Designing an antibody against TsaE

How can an antibody recognise a surface where acidic loops lie beside hydrophobic side chains on helices? Covering nonpolar atoms is generally favorable, but stripping water from nearby charges has a cost. This is the problem posed by a site on the tRNA threonylcarbamoyladenosine biosynthesis protein TsaE from Candidatus Uhrbacteria.

Target sequence: MKYFSSSSEETQKIAADFVSQLHGGETIALEGNLGSGKTTFVQGIARALGITNLVCSPTFTVLQSYKTNHETIHELIHIDAYRLRKPEDILNLGLEDWMGRDDVVLFIEWPQIVSGVHLESDYEIQFSEADSSGSRTITIQSI

Starting antibody Fv: VH: QVQLVQSGAEVKKPGASVKVSCKAFGYEFTRHKIHWVRQAPGQGLEWVGWISLTLGFTNYAQKFQGRVTMTRDTSISTAYMELSRLRSDDTAVYYCARNTGERRPRGIWGQGTMVTVSS VL: DIQMTQSPSSVSASVGDRVTIACRASESIDDSLNWYQQRPGKAPQLLIYAASNLKSGVPSRFSGSGSGTDFTLTINSLQPEDFATYYCQQGYGKRKTFGGGTKLEIK

The two are predicted to dock like this:
């Protein structure tokens, strides 16, 4: 499914619509260059899940967790793997308590397949470079 | 075709260990988790655990904590389950199965590996 | 861990009958409930996921319902190939559990 966005508001609307497809337990890989709208997308997810705190990019950590006000998805986990020295360092983040729970959604900003390994995920979302007008494509693929 | 092929039957003595392999064909191995499920003769299904193949995380059923180890070798698209300190009540068929995020399971199972523990 | 209780443990039925199998969770699992069919000597096969969604290729005579703690699998107009053992499985917690199974036998 391809979507076009020319603003953070449009990106967040696409994210809010995507939440309606989620039931809990999904892992979503977000792929695209730095500044491509991945964190803005997660902000839209968070709002649709009833998270009242302002969602920001992690400042000094690569992982943030949020309790939601959603009936079936109780926790949002946001990971920025672009900040890891190596993708395999994600194992050191203490994800064990969230992995496998069906009331959790994991959104992982995953560096493009630089190591030749795709992240294990239920959905992959590709964010294109902005064009000269500031517009970009958001492509959502079910795996 | 998408397929999981398991190693052959094993006969073990109490106290030994067994390592069962599960080789994947026809898909990108690391895109999915592998679950292990066992079934004692005439009994129901019992979940043993799962392994994340990209990241290496594991989750084990509480009764197997400390006795089971799940690993993988992505270069040969193979997952492993090792069970130690075997007892006669570990006699079962052991299955590997491919599930993606419980909400969207793929429904692919290996053929099963019989492990018999007897003195 | 979440306990799953299936009932009945066995049922005898004839071709053409309607059969209902129940599964109860010890705590709410929302709709995170799968149903599997296992024919003798074969690996289990997925029938239904997320309580009510038929896996592709599964006949429409199979249906699932329920949410929270109480779930049912219904088979309308039994066929000869439906005589098998059926298992529910919760996927809600990080550790998964199966129900005890229901053996469906020909009367």
């Amino acid at each position: 499914m391809k979507y076009f966005s020319s603003s953070s508001e449009e990106t967040q609307k696409i994210a809010a619509d995507f939440v309606s497809q989620l039931h809990g337990g999904e892992t979503i890989a977000l792929e695209g260059n730095l500044g491509s709208g991945k964190t803005t997308f997660v902000q839209g997810i968070a709002r649709a899940l009833g998270i009242t705190n302002l969602v920001c990019s992690p400042t000094f950590t690569v992982l943030q967790s949020y309790k939601t006000n959603h009936e079936t998805i109780h926790e949002l986990i946001h990971i920025d793997a672009y900040r890891l020295r190596k993708p395999e360092d994600i194992l050191n983040l203490g994800l064990e308590d969230w992995m496998g729970r069906d009331d959790v959604v994991l959104f992982i900003e995953w560096p493009q397949i630089v190591s030749g390994v795709h992240l294990e995920s239920d959905y992959e979302i590709q964010f294109s470079e902005a064009d000269s007008s500031g517009s970009r494509t958001i492509t959502i693929q079910s795996i | 075709q998408v397929q999981l092929v398991q190693s052959g039957a094993e006969v073990k003595k109490p106290g030994a260990s067994v390592k069962v392999s599960c080789k994947a064909f026809g898909y990108e191995f690391t895109r999915h988790k592998i679950h292990w499920v066992r079934q004692a003769p005439g009994q129901g299904l019992e979940w043993v655990g799962w392994i994340s193949l990209t990241l290496g995380f594991t989750n084990y059923a509480q009764k197997f904590q400390g006795r089971v180890t799940m690993t993988r070798d992505t270069s040969i698209s193979t997952a492993y389950m090792e069970l130690s300190r075997l007892r006669s009540d570990d006699t079962a068929v052991y299955y590997c199965a491919r599930n993606t995020g419980e909400r969207r399971p793929r429904g692919i199972w290996g053929q099963g590996t019989m492990v018999t523990v007897s003195s | 861990d979440i306990q799953m209780t299936q009932s009945p443990s066995s049922v005898s039925a004839s071709v053409g009958d309607r059969v209902t199998i129940a599964c109860r969770a010890s705590e709410s699992i929302d709709d995170s409930l799968n149903w599997y069919q296992q024919r003798p000597g074969k690996a289990p096969q997925l029938l239904i996921y997320a309580a009510s969604n038929l896996k592709s290729g599964v006949p429409s005579r199979f249906s699932g319902s329920g949410s929270g703690t109480d779930f049912t699998l219904t088979i309308n107009s039994l066929q000869p190939e439906d005589f098998a053992t059926y298992y529910c499985q919760q996927g809600y917690g990080k550790r998964k559990t199966f129900g005890g199974g229901t053996k469906l036998e020909i009367k």

Antibody residues are marked HC (heavy chain) or LC (light chain), and unmarked residues belong to the target. Numbering runs sequentially along each chain. All structures and outcomes here are computed predictions, untested by experiment. The starting design is the first running best.

1. Problem: HC L55 in CDR-H2 rests against target I90 and L119, while LC K94 in CDR-L3 forms a salt bridge with D97 and touches G100. With HC L55T and LC K94V, would the complex be more or less stable? Solution: Far less stable, by prediction, so the starting design stays. No reliable binding arrangement emerges. Lost hydrophobic packing or lost charge pairing could be responsible, and this variant cannot separate them.

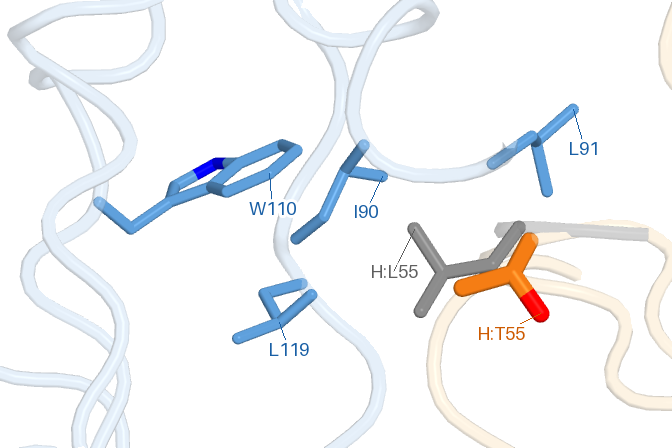
HC L55T overlaid on the earlier pose near target I90, L91, W110 and L119, with the old side chain gray, the new one orange and target residues blue. Throughout, dashed lines are the polar contacts of just the one model drawn; the discussion ignores those that don't recur across predictions.

2. Problem: The backbone of HC L53 in CDR-H2 hydrogen-bonds to target E120, and HC R104 in CDR-H3 bonds to S142 and the backbones of D122 and I143. Would you expect HC L53I with HC R104K to destabilise the complex? Solution: No, it is predicted to be stabilised, and both mutations enter the running best. HC I53 keeps the backbone bond, but HC K104 has no lasting partner, and HC R103 loses its links to G24 and D102. These contacts do not explain the gain.

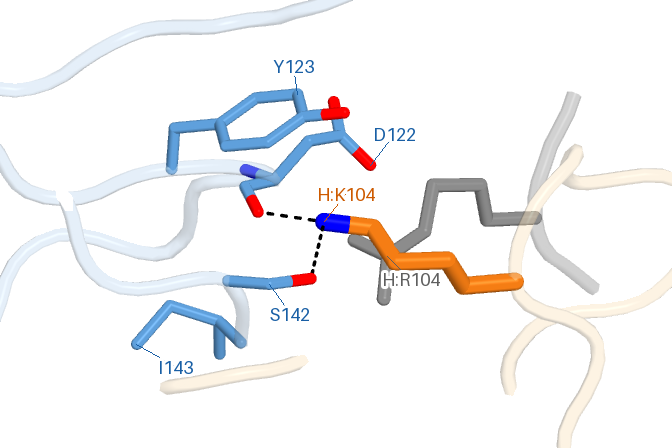
HC R104K beside target D122, Y123, S142 and I143.

3. Problem: HC L55 touches target I90 and L119, while HC K104 holds nothing consistently. Is binding increased, decreased or unchanged by HC L55F with HC K104N? Solution: Predicted binding is essentially unchanged, and neither mutation is kept. The phenylalanine also reaches P87, L95, M99 and I108, and the asparagine grazes D122. HC R103 regains its D102 salt bridge, while HC I53 loses its E120 bond. The hydrophobic patch seems able to accommodate a larger side chain.

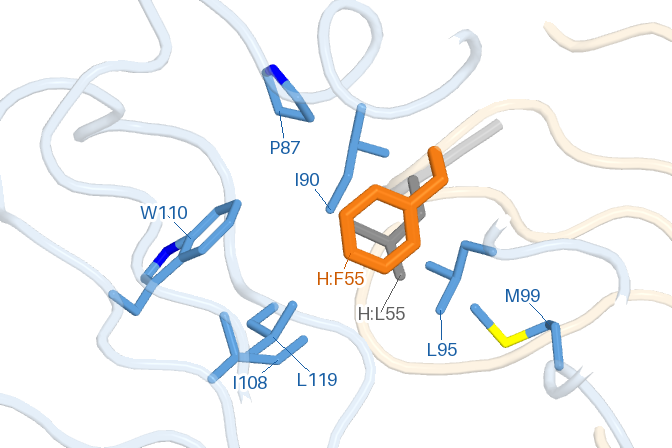
HC L55F among target P87, I90, L95, M99, I108, W110 and L119.

4. Problem: HC K33 in CDR-H1 forms a salt bridge with target E120. Quick check on HC K33F: gain, loss or wash? Solution: A large predicted loss, so the lysine stays. The antibody can no longer be placed with confidence, plausibly because an aromatic ring cannot compensate the glutamate's charge.

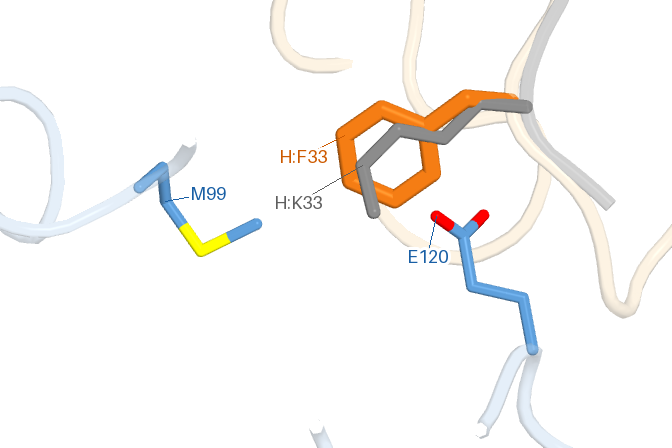
HC K33F overlaid on the earlier pose beside target M99 and E120.

5. Problem: HC G101 in CDR-H3 has no consistent contact with the target. If HC G101R goes in, is the complex more or less stable? Solution: Less stable as modelled, and the glycine remains. The arginine forms a salt bridge with target D122 and HC R103 pairs with D102, but HC E28 loses a hydrogen bond to H118. The new charge pairs may not repay the cost of replacing a flexible glycine in this loop.

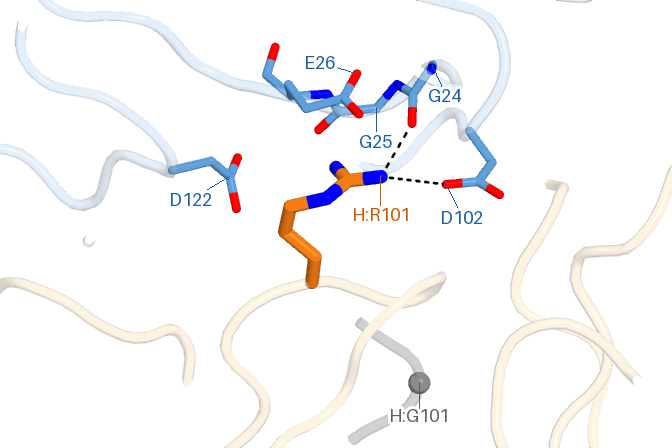
HC G101R near target G24, G25, E26, D102 and D122, with the earlier antibody overlaid on the new pose.

6. Problem: HC K33 pairs with target E120, and LC S32 in CDR-L1 touches and hydrogen-bonds to D102. Should HC K33L with LC S32H destabilise the complex? Solution: Yes, severe destabilisation is predicted, and both are dropped. The binding geometry is too uncertain to assign contacts. Leucine cannot make the salt bridge, but the histidine may also contribute.

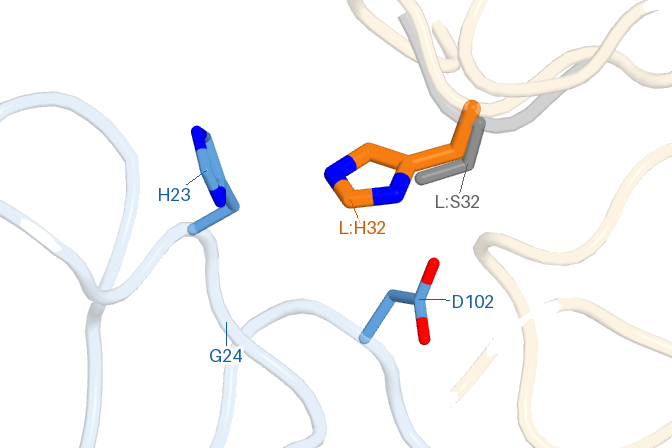
LC S32H overlaid on the earlier pose near target H23, G24 and D102.

7. Problem: HC K33I alone replaces the lysine facing target E120 with a branched nonpolar residue. Classify binding as increased, decreased or unchanged. Solution: Predicted binding is greatly decreased, and the running best stands. Again no dependable pose appears. Every hydrophobic replacement here accompanies a large loss, which suggests that the positive charge matters.

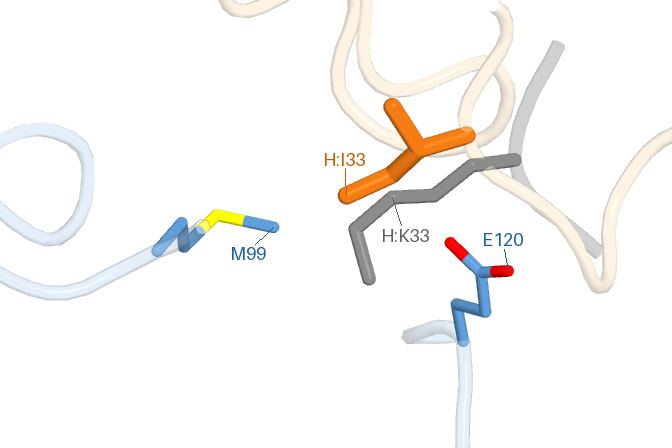
HC K33I with target M99 and E120.

8. Problem: HC T54 in CDR-H2 lies against target W110 and L119 and hydrogen-bonds to the H118 backbone. Is HC T54S a gain, a loss or a wash? Solution: A predicted gain, and this variant becomes the running best. Serine keeps the L119 contact and bonds to the E120 backbone instead, while HC I53 gives up its own bond to E120. Removing the methyl group may let the hydroxyl settle into a better position.

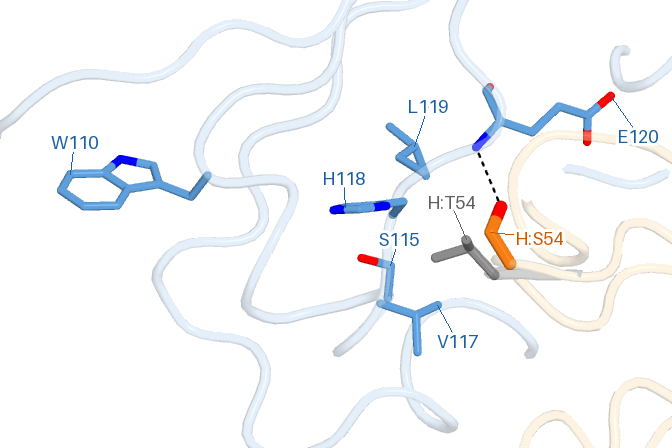
HC T54S near target W110, V117, H118, L119 and E120.

9. Problem: LC S32 sits against target D102 and hydrogen-bonds to it. Would LC S32H by itself make the complex more or less stable? Solution: Far less stable in the prediction, so serine stays. Histidine retains both interactions and adds a bond to the H23 backbone, while HC K104 reaches S142 and LC D30 meets T72. The contacts leave the loss unexplained, though fitting a bulky ring here may carry a cost.

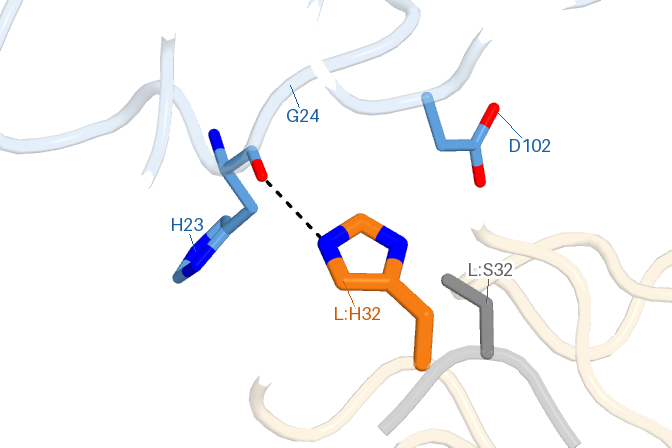
LC S32H beside target H23, G24 and D102.

10. Problem: HC F57 in CDR-H2 covers target I90, L91, L95 and M99. Would you expect HC F57I to destabilise the complex? Solution: No, the modelled complex is stabilised, and the mutation joins the running best. Isoleucine contacts L95, E96 and M99. HC L55 now meets W110, while HC R31 leaves I143. A smaller hydrophobic side chain may allow the loop to seat better.

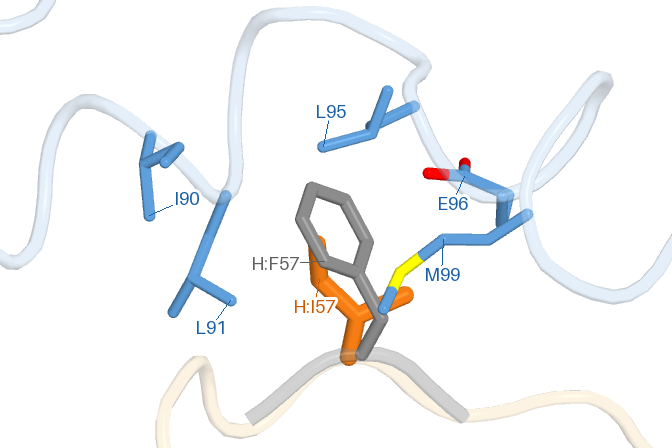
HC F57I against target I90, L91, L95, E96 and M99.

11. Problem: LC S32 bonds to target D102, and LC G93 in CDR-L3 only brushes G100 and R101. Does LC S32H with LC G93Q increase binding, decrease it or leave it unchanged? Solution: Computed binding decreases, and neither is carried forward. Both positions keep their contacts, but LC K94 trades its D97 salt bridge for contacts with G100 and the E96 backbone, and HC L55 leaves W110. These shifts may matter, though neither mutation can be singled out.

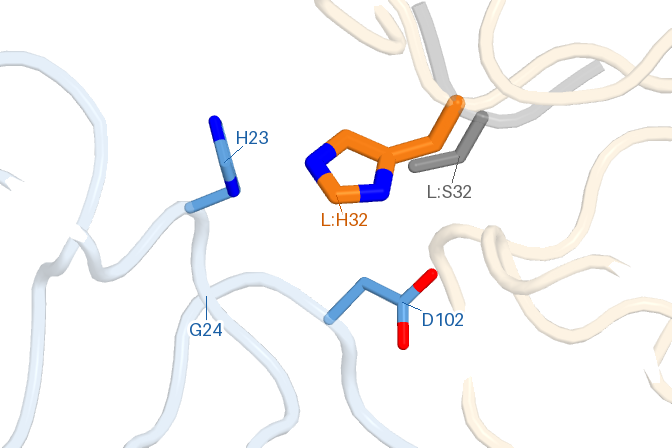
LC S32H, in the variant that includes LC G93Q, near target H23, G24 and D102.

12. Problem: LC D30 in CDR-L1 makes only glancing contact with target T72. Quick check on LC D30S: gain, loss or wash? Solution: A predicted wash, so the running best stands. Serine finds no regular partner, and HC L55 loses its W110 contact. The aspartate apparently contributes little.

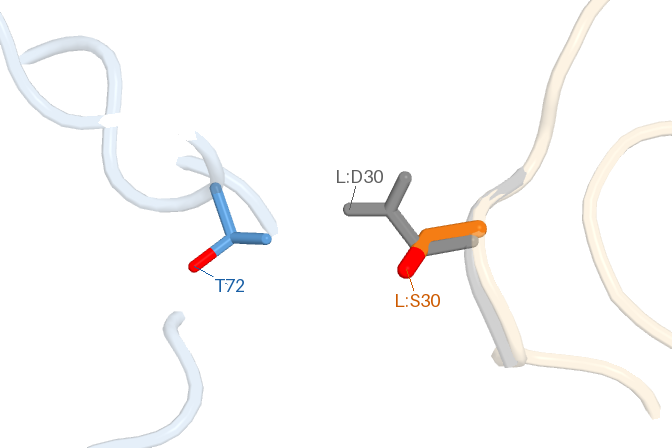
LC D30S near target T72.

13. Problem: With HC I57 in place, LC S32 still touches and bonds to target D102. Is the complex more or less stable with LC S32H alone in this background? Solution: Less stable as computed, and serine is retained. Histidine preserves the D102 interactions while HC L55 parts from W110. That contact also disappears in the neutral LC D30S variant, so it is a weak explanation. A preference for a small side chain would fit all the histidine variants.

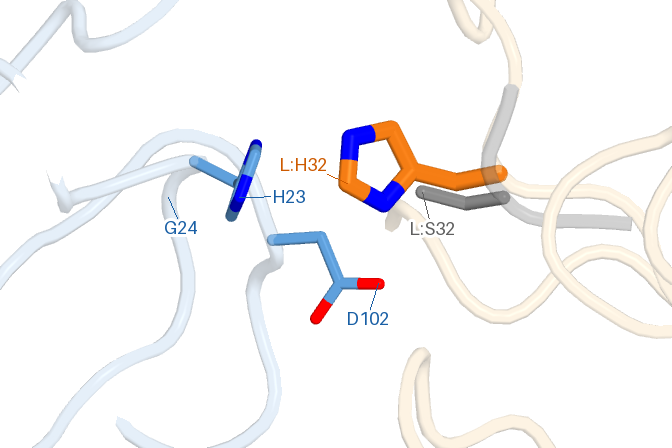
LC S32H, in the HC I57 background, with target H23, G24 and D102.

14. Problem: HC R103 in CDR-H3 leans on target H23. Would HC R103N destabilise the complex? Solution: Yes, destabilisation is predicted, and the arginine stays. Asparagine makes no persistent contact, and LC Y92 loses its packing against D102, although HC R31 regains I143. The shorter side chain probably cannot reach H23.

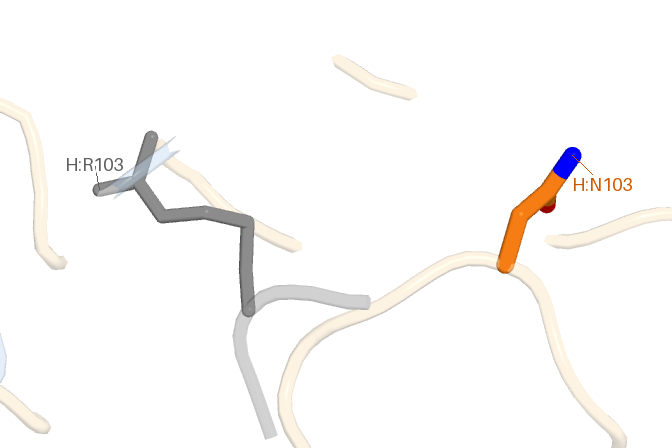
HC R103N with the earlier antibody overlaid on the new pose and no target residue near enough to draw.

15. Problem: LC K94 lies against target D97 and forms a salt bridge with it. Classify binding after LC K94S as increased, decreased or unchanged. Solution: About unchanged by prediction, and the mutation is not adopted. Serine only skims E96, D97, M99, G100 and R101, and HC E28 loses its H118 hydrogen bond. The salt bridge seems dispensable. This casts suspicion on HC L55T in the first variant, although valine at LC 94 need not behave like serine.

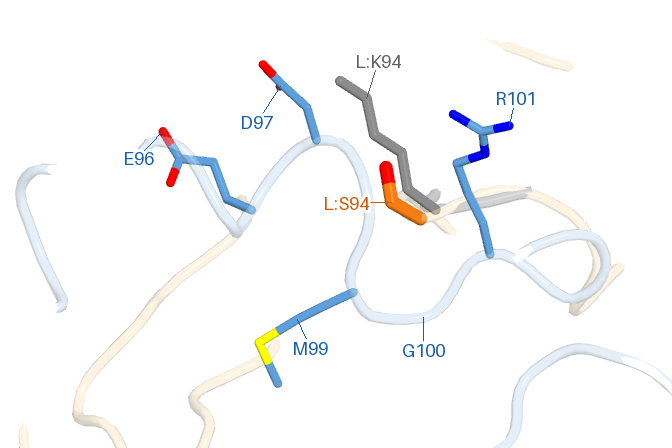
LC K94S near target E96, D97, M99, G100 and R101.

The best design overall is variant 10, which carries HC L53I, T54S, F57I and R104K. It is predicted to be far better than the start, and its interface is modelled with confidence.

Final sequence: VH: QVQLVQSGAEVKKPGASVKVSCKAFGYEFTRHKIHWVRQAPGQGLEWVGWISISLGITNYAQKFQGRVTMTRDTSISTAYMELSRLRSDDTAVYYCARNTGERKPRGIWGQGTMVTVSS VL: DIQMTQSPSSVSASVGDRVTIACRASESIDDSLNWYQQRPGKAPQLLIYAASNLKSGVPSRFSGSGSGTDFTLTINSLQPEDFATYYCQQGYGKRKTFGGGTKLEIK

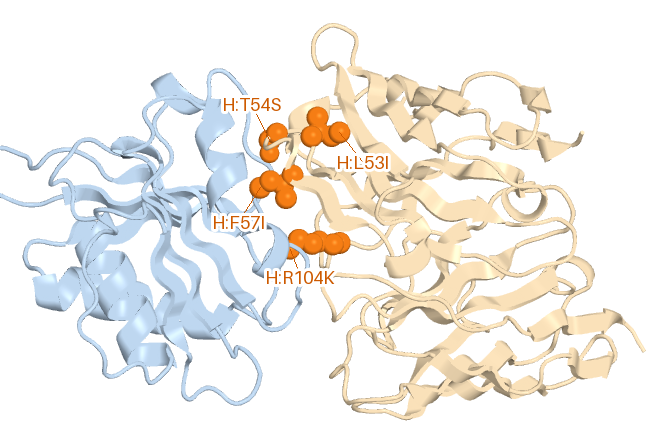
The whole final complex, with the target pale blue, the antibody pale orange and side chains that differ from the start as orange spheres.

Against this target, the predictions favor a hydrophobic CDR-H2 supported by specific polar contacts. HC L55 covers target I90, M99, W110 and L119, and phenylalanine appears tolerated there. Isoleucine is preferred to phenylalanine at HC 57, beside L95 and M99, and serine to threonine at HC 54, by the E120 backbone. HC L53I and HC R104K are supported only as a pair.

The predictions also favor keeping positively charged HC K33 opposite E120, small LC S32 at D102, long HC R103 against H23, and glycine at HC 101. HC R31 pairs with E124 and LC Y92 bonds to the D102 backbone, but no variant tests either. LC 30 and LC 94 accept serine with little predicted change. The mutations to avoid, on this evidence, are hydrophobic residues at HC 33, histidine at LC 32, asparagine at HC 103 and arginine at HC 101, even where they add contacts.